Fitting a minibinder to an archaeal methylthiotransferase domain

Oily and charged side chains lie close together on this target, so a binder must cover the former without cutting the latter off from water or a partner. The target is the N-terminal MTTase domain of a probable threonylcarbamoyladenosine tRNA methylthiotransferase from Methanocaldococcus jannaschii. All structures and outcomes here are computed, and none has been confirmed by experiment.

Target: MRVYVEGYGCVLNTADTEIIKNSLKKHGFEVVNNLEEADIAIINTCVVRLETENRMIYRINELKNLGKEVVVAGCLPKALKNKVKGFLHIYPREAHKAGEILKNYVE

Starting binder, 76 residues: SREEEKAYIVNVAIEAAKASLKRRGMEMEEEYFNLLYEYFKRRPELAQRHIMEESEEVGDEEMLEKFRAMYRKLFQ

Backbone model:
């Protein structure tokens, strides 16, 4: 399965995104750089500001509307948790286990 | 030395990450911080940027100025 991983640019989020990608590769997933090629989209949230939170909610819904299997990763502030309740979550403490978690989910 | 200064920056970046995650109510396993440490060790300029991001977020102007000067010294 092909997986696209999207992050939001702060250094800690970028580090987490790389940890996620490496875990995915170890478990046989193909990490792609083009969303159109992906079967699964992981959006790695790192919300420190309300404006960023609204953008992430919009992006999650946009990916769902594009027909992707959406997985949410990263920090989930209280308001975001309720809005993404139906999605698989990979929390920051689990970034290094992302490949294991996703494999168990899809199998 | 430059190597000692880079090691210092990486250690400060880990403490900054711990503080940031604690403010968000998150407790992380030691394995996570070990992976983050190795990432920052490979990319100490990113450790520096993380310190700057954290200092700006909490409004620590003294830390911002200190690490701006250190960035110019080490990574330009």
């Amino acid at each position: 399965m092909r997986v696209y991983v999207e992050g939001y640019g702060c250094v800690l989020n970028t580090a987490d995104t790389e940890i996620i990608k490496n875990s995915l590769k170890k478990h046989g997933f193909e990490v792609v750089n083009n969303l159109e090629e992906a079967d699964i989209a992981i959006i790695n949230t790192c919300v420190v500001r309300l404006e960023t939170e609204n953008r992430m909610i919009y992006r999650i819904n946009e990916l769902k509307n594009l027909g992707k299997e959406v997985v949410v990763a990263g920090c989930l502030p209280k308001a975001l948790k309720n809005k993404v309740k139906g999605f698989l979550h990979i929390y920051p403490r689990e970034a290094h286990k992302a490949g294991e978690i996703l494999k168990n989910y899809v199998e | 030395s430059r190597e000692e200064e880079k090691a210092y920056i990486v250690n400060v970046a880990i403490e900054a990450a711990k503080a940031s995650l604690k403010r968000r109510g998150m407790e992380m396993e030691e394995e996570y911080f070990n992976l983050l440490y190795e990432y920052f060790k490979r990319r100490p300029e990113l450790a520096q940027r993380h310190i700057m991001e954290e200092s700006e977020e909490v409004g620590d102007e003294e830390m911002l100025e200190k690490f701006r000067a250190m960035y110019r010294k080490l990574f330009q």

Each variant is compared with the parent sequence, the best design so far. Residues are the binder's unless assigned to the target. The starting binder has no reliable placement, so its contacts are unknown.

How would F40->V, in helix 2, change predicted engagement with the target? It weakens it. The binder still finds no definite position, so contacts cannot say why.

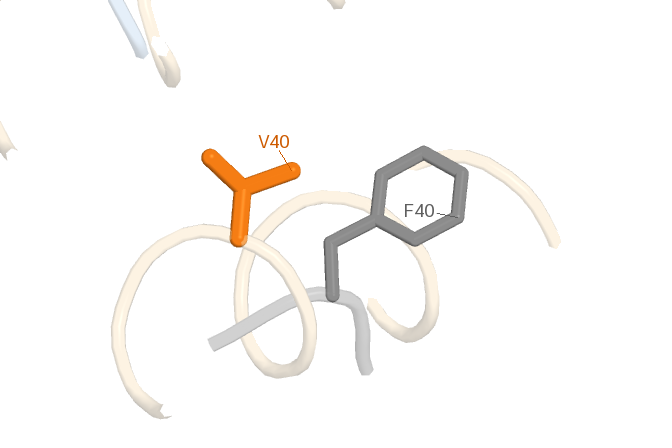
F40->V, with the old binder overlaid on the new pose, old side chain gray and new orange; target residues, blue in close-ups, are too distant to appear. In every panel, a dashed line is a polar contact in that particular model; a bond that most other predictions lack is treated as absent in the text.

Is the target expected to be bound less tightly after Y32->F, also in helix 2? Yes, less tightly. The ring loses its hydroxyl, and placement stays uncertain.

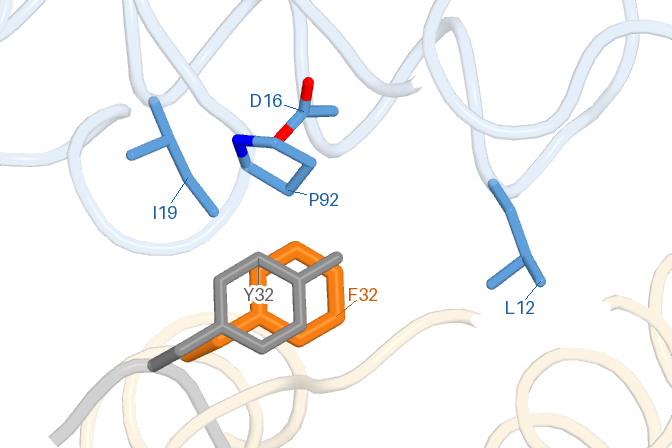
Y32->F with target L12, D16, I19 and P92.

Is the modelled interaction likely to be reinforced by R24->Q in helix 1, with Y32->E and Y39->P in helix 2? No, likely undermined. No credible complex emerges. Proline can disrupt a helix, but its effect is not isolated.

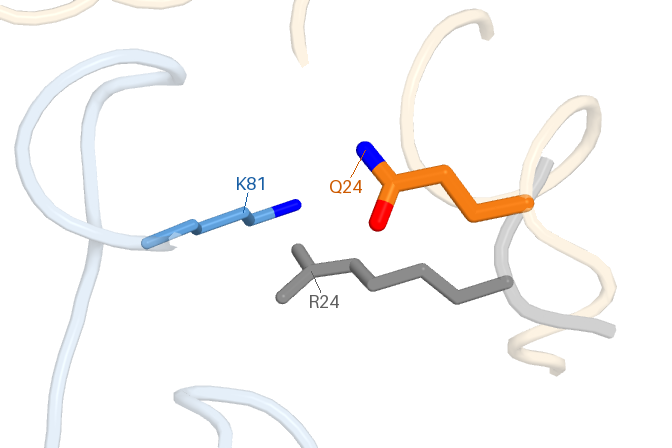
R24->Q with target K81, the old binder overlaid on the new pose.

Do L46->M and E57->W, both in helix 3, help or hurt predicted binding? They are about neutral, and neither is kept. M46 does rest against target V11 and T14, while W57 finds no lasting partner.

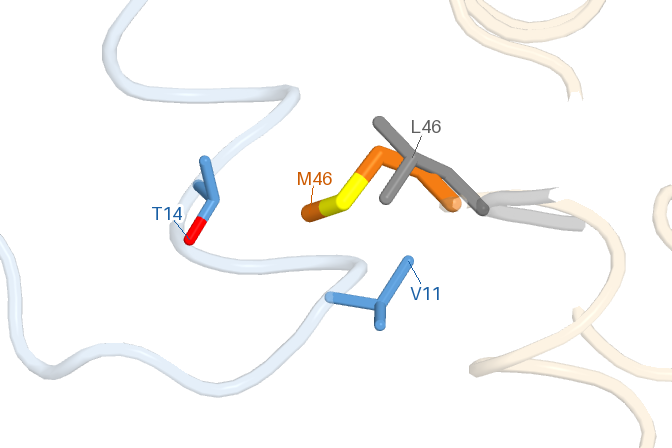
L46->M with target V11 and T14.

What would Y39->I, together with E53->F in helix 3, do to computed engagement? They weaken it. These more hydrophobic side chains leave the binding position unresolved.

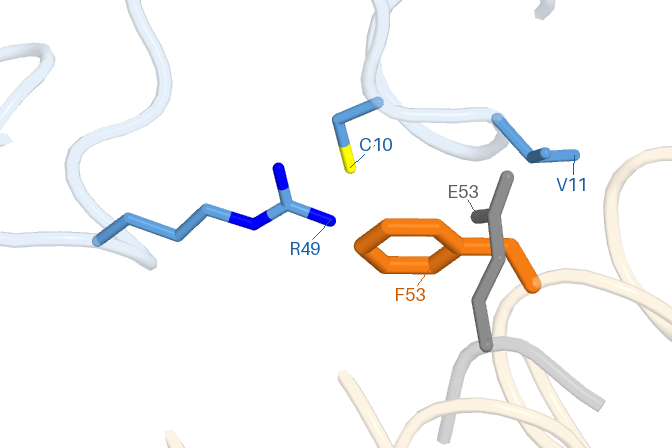
E53->F with target C10, V11 and R49.

Does the predicted grip loosen after E31->D and L36->M in helix 2, plus E57->Q? Yes. The changes are chemically mild, and no dependable contacts explain the loss.

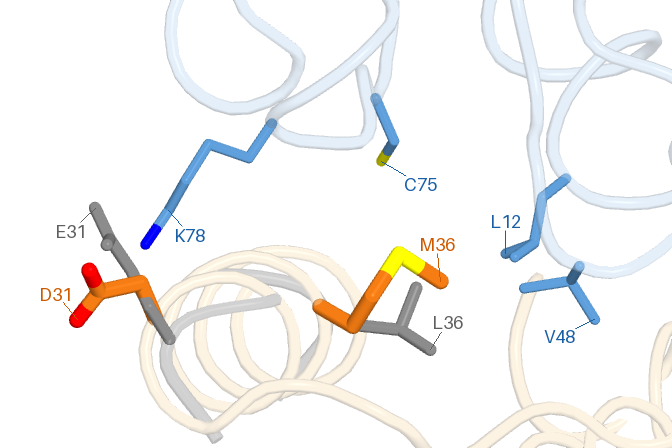
L36->M and E31->D with target L12, V48, C75 and K78, the old binder overlaid on the new pose.

Are E31->T and, in helix 3, H50->W expected to reinforce the interaction? No, they likely undermine it. The binder remains unplaced, and the two effects cannot be separated.

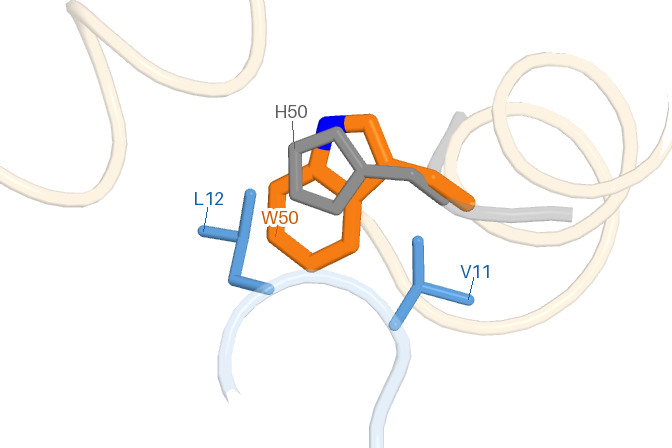
H50->W with target V11 and L12.

Is E53->N helpful, harmful or neutral in the prediction? Harmful. A shorter, uncharged side chain brings no trustworthy arrangement to interpret.

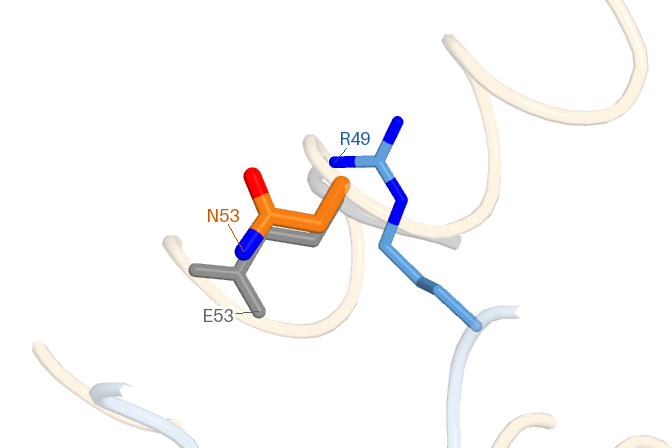
E53->N with target R49, the old binder overlaid on the new pose.

How would Y39->S alter modelled engagement? It weakens it. Serine keeps a hydroxyl but gives up the ring, and docking stays uncertain.

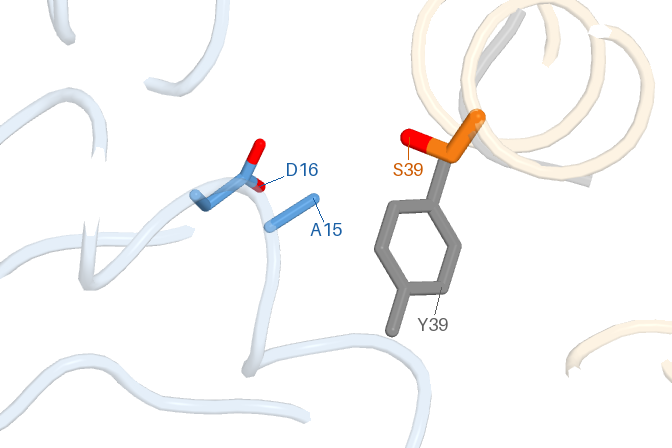
Y39->S with target A15 and D16, the old binder overlaid on the new pose.

Is binding predicted to be less tight after E31->R? Yes. Reversing the charge yields no reliable complex, so the cause is unclear.

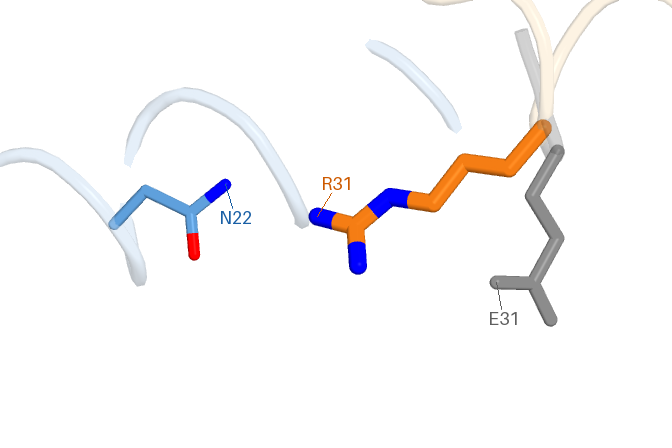
E31->R with target N22, the old binder overlaid on the new pose.

Is Y39->F likely to reinforce the computed interaction? Yes, greatly, and this variant becomes the parent sequence. The binder now has a definite position, with F39 lying against target T14, A15 and E18. Only a hydroxyl has gone, which suggests that this spot suits an aromatic ring whose tip needs neither water nor a hydrogen bond.

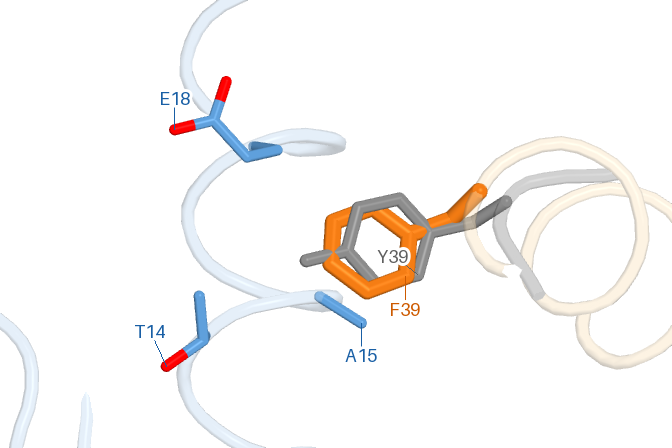
Y39->F with target T14, A15 and E18.

H50 now sits against target V11 and L12. Does H50->W alone help or hurt predicted binding? It hurts. W50 keeps those neighbors and reaches target R49, but the binder shifts. R24 gains packing and a backbone hydrogen bond at target V48, and E29 meets target R93, while E53 loses its packing and backbone hydrogen bond at target V11. The double ring may be too bulky for the existing fit.

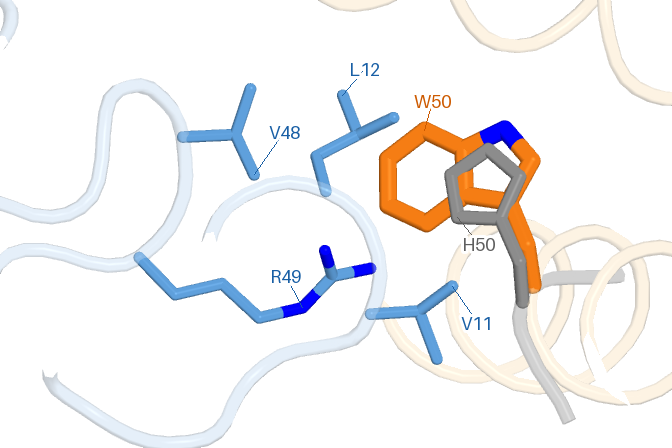
H50->W with target V11, L12, V48 and R49.

M28, in the loop after helix 1, lies on target P92 and R93, E31 touches and hydrogen-bonds to target H96, and L46 grazes target V11. How would M28->K, E31->D and L46->H change modelled engagement? They weaken it sharply, and the defined placement disappears. Lysine may be repelled by the target's arginine and aspartate may fall short of its histidine, but no single change can be blamed.

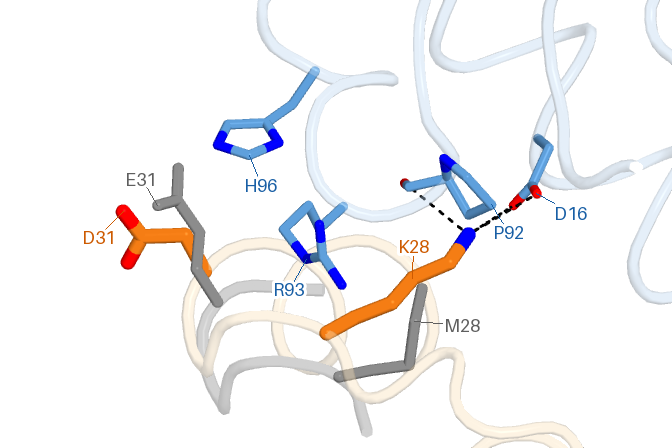
M28->K and E31->D with target D16, P92, R93 and H96.

R24 brushes target C46, L46 skims target V11, and E53 rests on that valine and hydrogen-bonds to its backbone. Is looser binding expected after R24->F, L46->A and E53->Q? Yes, much looser. The binder again has no reliable position, leaving the individual effects unknown.

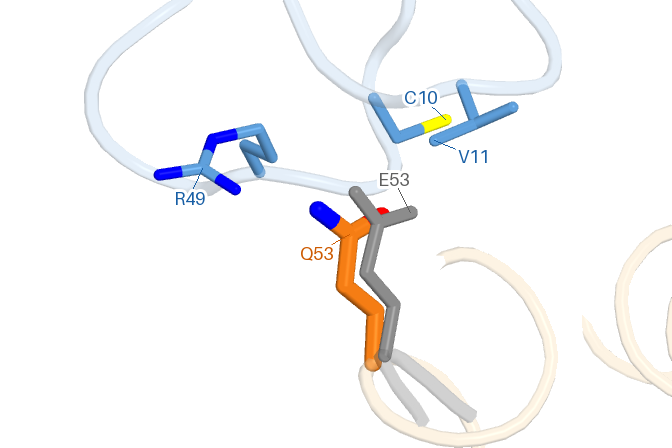
E53->Q with target C10, V11 and R49.

Is L46->A by itself, at that light contact with target V11, likely to reinforce the predicted interaction? No, it likely undermines it. A46 still grazes the valine and L21 gains contact with target L12, but F39 leaves target T14. Leucine may therefore support the surrounding interface more than its own contact suggests.

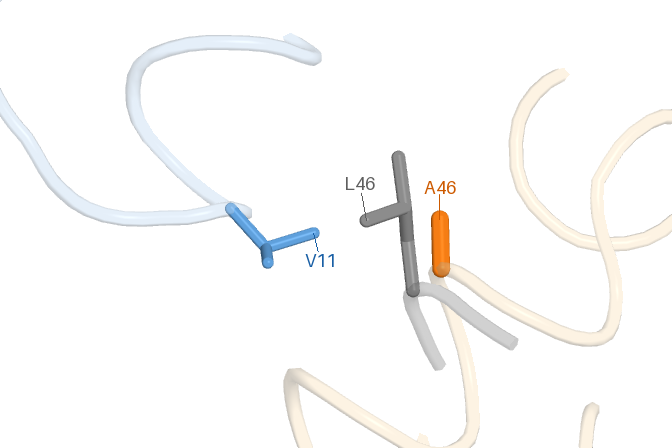
L46->A with target V11.

L21, in helix 1, has no consistent target partner, while H50 lies on target V11 and L12. Do L21->Y and H50->F help or hurt computed binding? They help, and both join the parent sequence. Y21 reaches target L12, and F50 keeps the histidine's neighbors. The gain comes although A17 leaves target L12 and E53 loses its hold on target V11, hydrogen bond included. The two rings plausibly cover this oily patch better, though neither earns the credit alone.

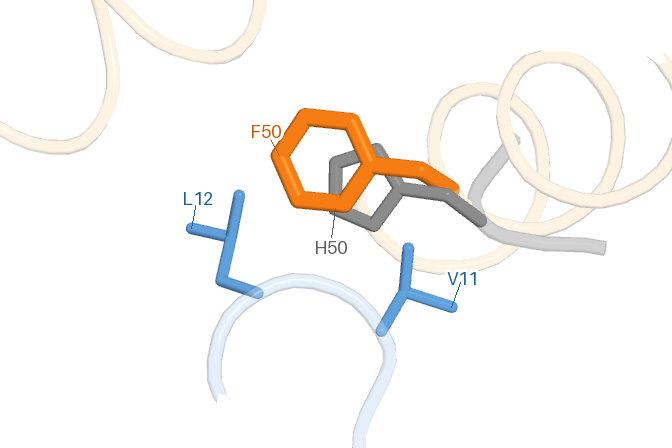
H50->F with target V11 and L12.

L35, in helix 2, contacts target I19 and H96, while V58 in helix 3 and M63 in helix 4 have no regular target partners. How would L35->E, V58->T and M63->R affect predicted engagement? They strengthen it, and all are carried forward. E35 retains only target I19, while E29 and Y32 now pack against target H96. T58 and R63 stay out of the interface. The new packing around the histidine may account for the gain, but which change produces it is unknown.

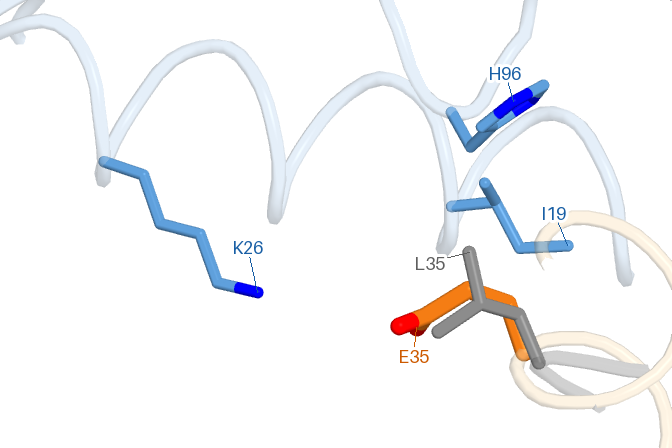
L35->E with target I19, K26 and H96.

Loop residue E29 packs against target H96, hydrogen-bonds to it and forms a salt bridge with target K97. In helix 3, L46 brushes target V11 and T14, and R49 brushes target V11. Is binding expected to loosen after E29->Q, L46->V and R49->L? Yes, greatly. Q29 keeps the histidine contacts but, being neutral, loses the salt bridge. V46 grazes only target V11 and L49 loses touch, while F39 leaves target T14 and F40 leaves target V11. Both lost charge pairing and poorer packing may contribute.

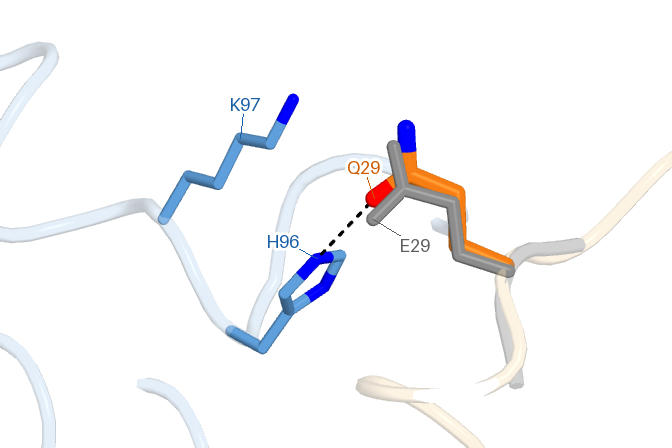
E29->Q with target H96 and K97.

Loop residue E27 just reaches target R93, F39 covers target T14, A15 and E18, and R42 in helix 2 skims target N22. Are E27->D, F39->Y and R42->Y likely to reinforce the modelled interaction? No, they likely undermine it severely. D27 keeps its faint contact, but Y42 has no stable partner, Y39 loses target T14, and Y32 stops packing on target H96. This fits the earlier preference for phenylalanine at 39, although the other changes may share the blame.

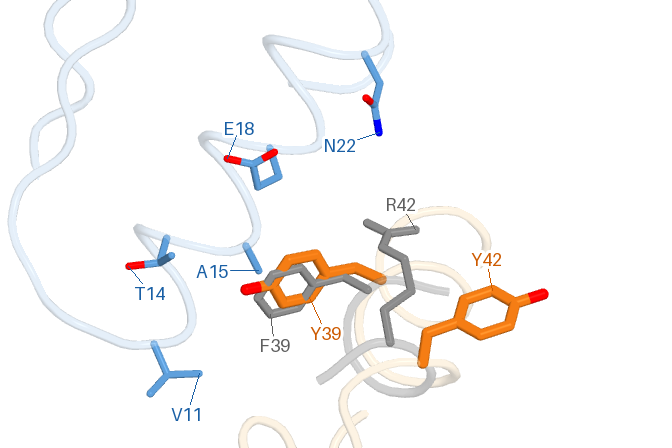
F39->Y and R42->Y with target V11, T14, A15, E18 and N22.

The best design overall carries L21->Y, L35->E, Y39->F, H50->F, V58->T and M63->R. It is predicted to bind far better than the starting binder, with a confidently modelled interface.

Final binder: SREEEKAYIVNVAIEAAKASYKRRGMEMEEEYFNELYEFFKRRPELAQRFIMEESEETGDEERLEKFRAMYRKLFQ

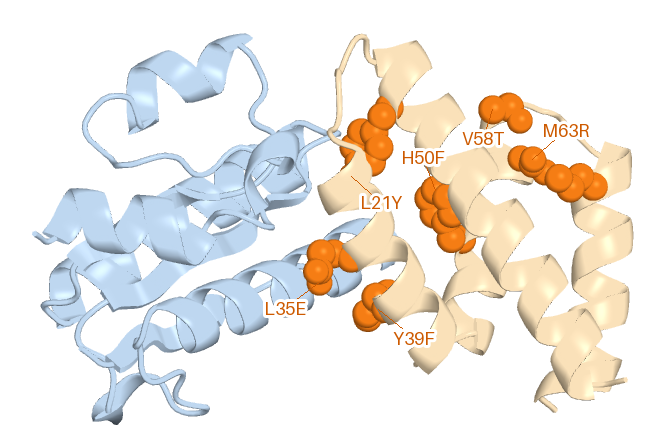
The final complex, with the target pale blue, the binder pale orange and side chains that differ from the start as orange spheres.

What does this target want from a binder? Most clearly, the predictions favor phenylalanine at 39, against target T14, A15 and E18. They also favor aromatic and nonpolar cover for target V11 and L12, supplied by Y21, L36, F40 and F50, with leucine retained nearby at 46. In the loop, M26 and M28 lay flexible nonpolar chains over target C75, P92 and R93, although neither is tested alone.

On the polar side, the favored design has an acidic E29 pairing with target K97 and hydrogen-bonding to target H96, where E31 and Y32 also pack. Y32 uses its polarity in a hydrogen bond to target D16 and joins E35 against target I19.

The predictions argue against tyrosine or serine at 39, tryptophan at 50 and alanine at 46. Removing the hydroxyl at 32 or shrinking the ring at 40 is also disfavored, though only tested in the starting binder. Neutralizing 29 or placing a positive charge at 28 looks risky, on evidence from grouped changes only.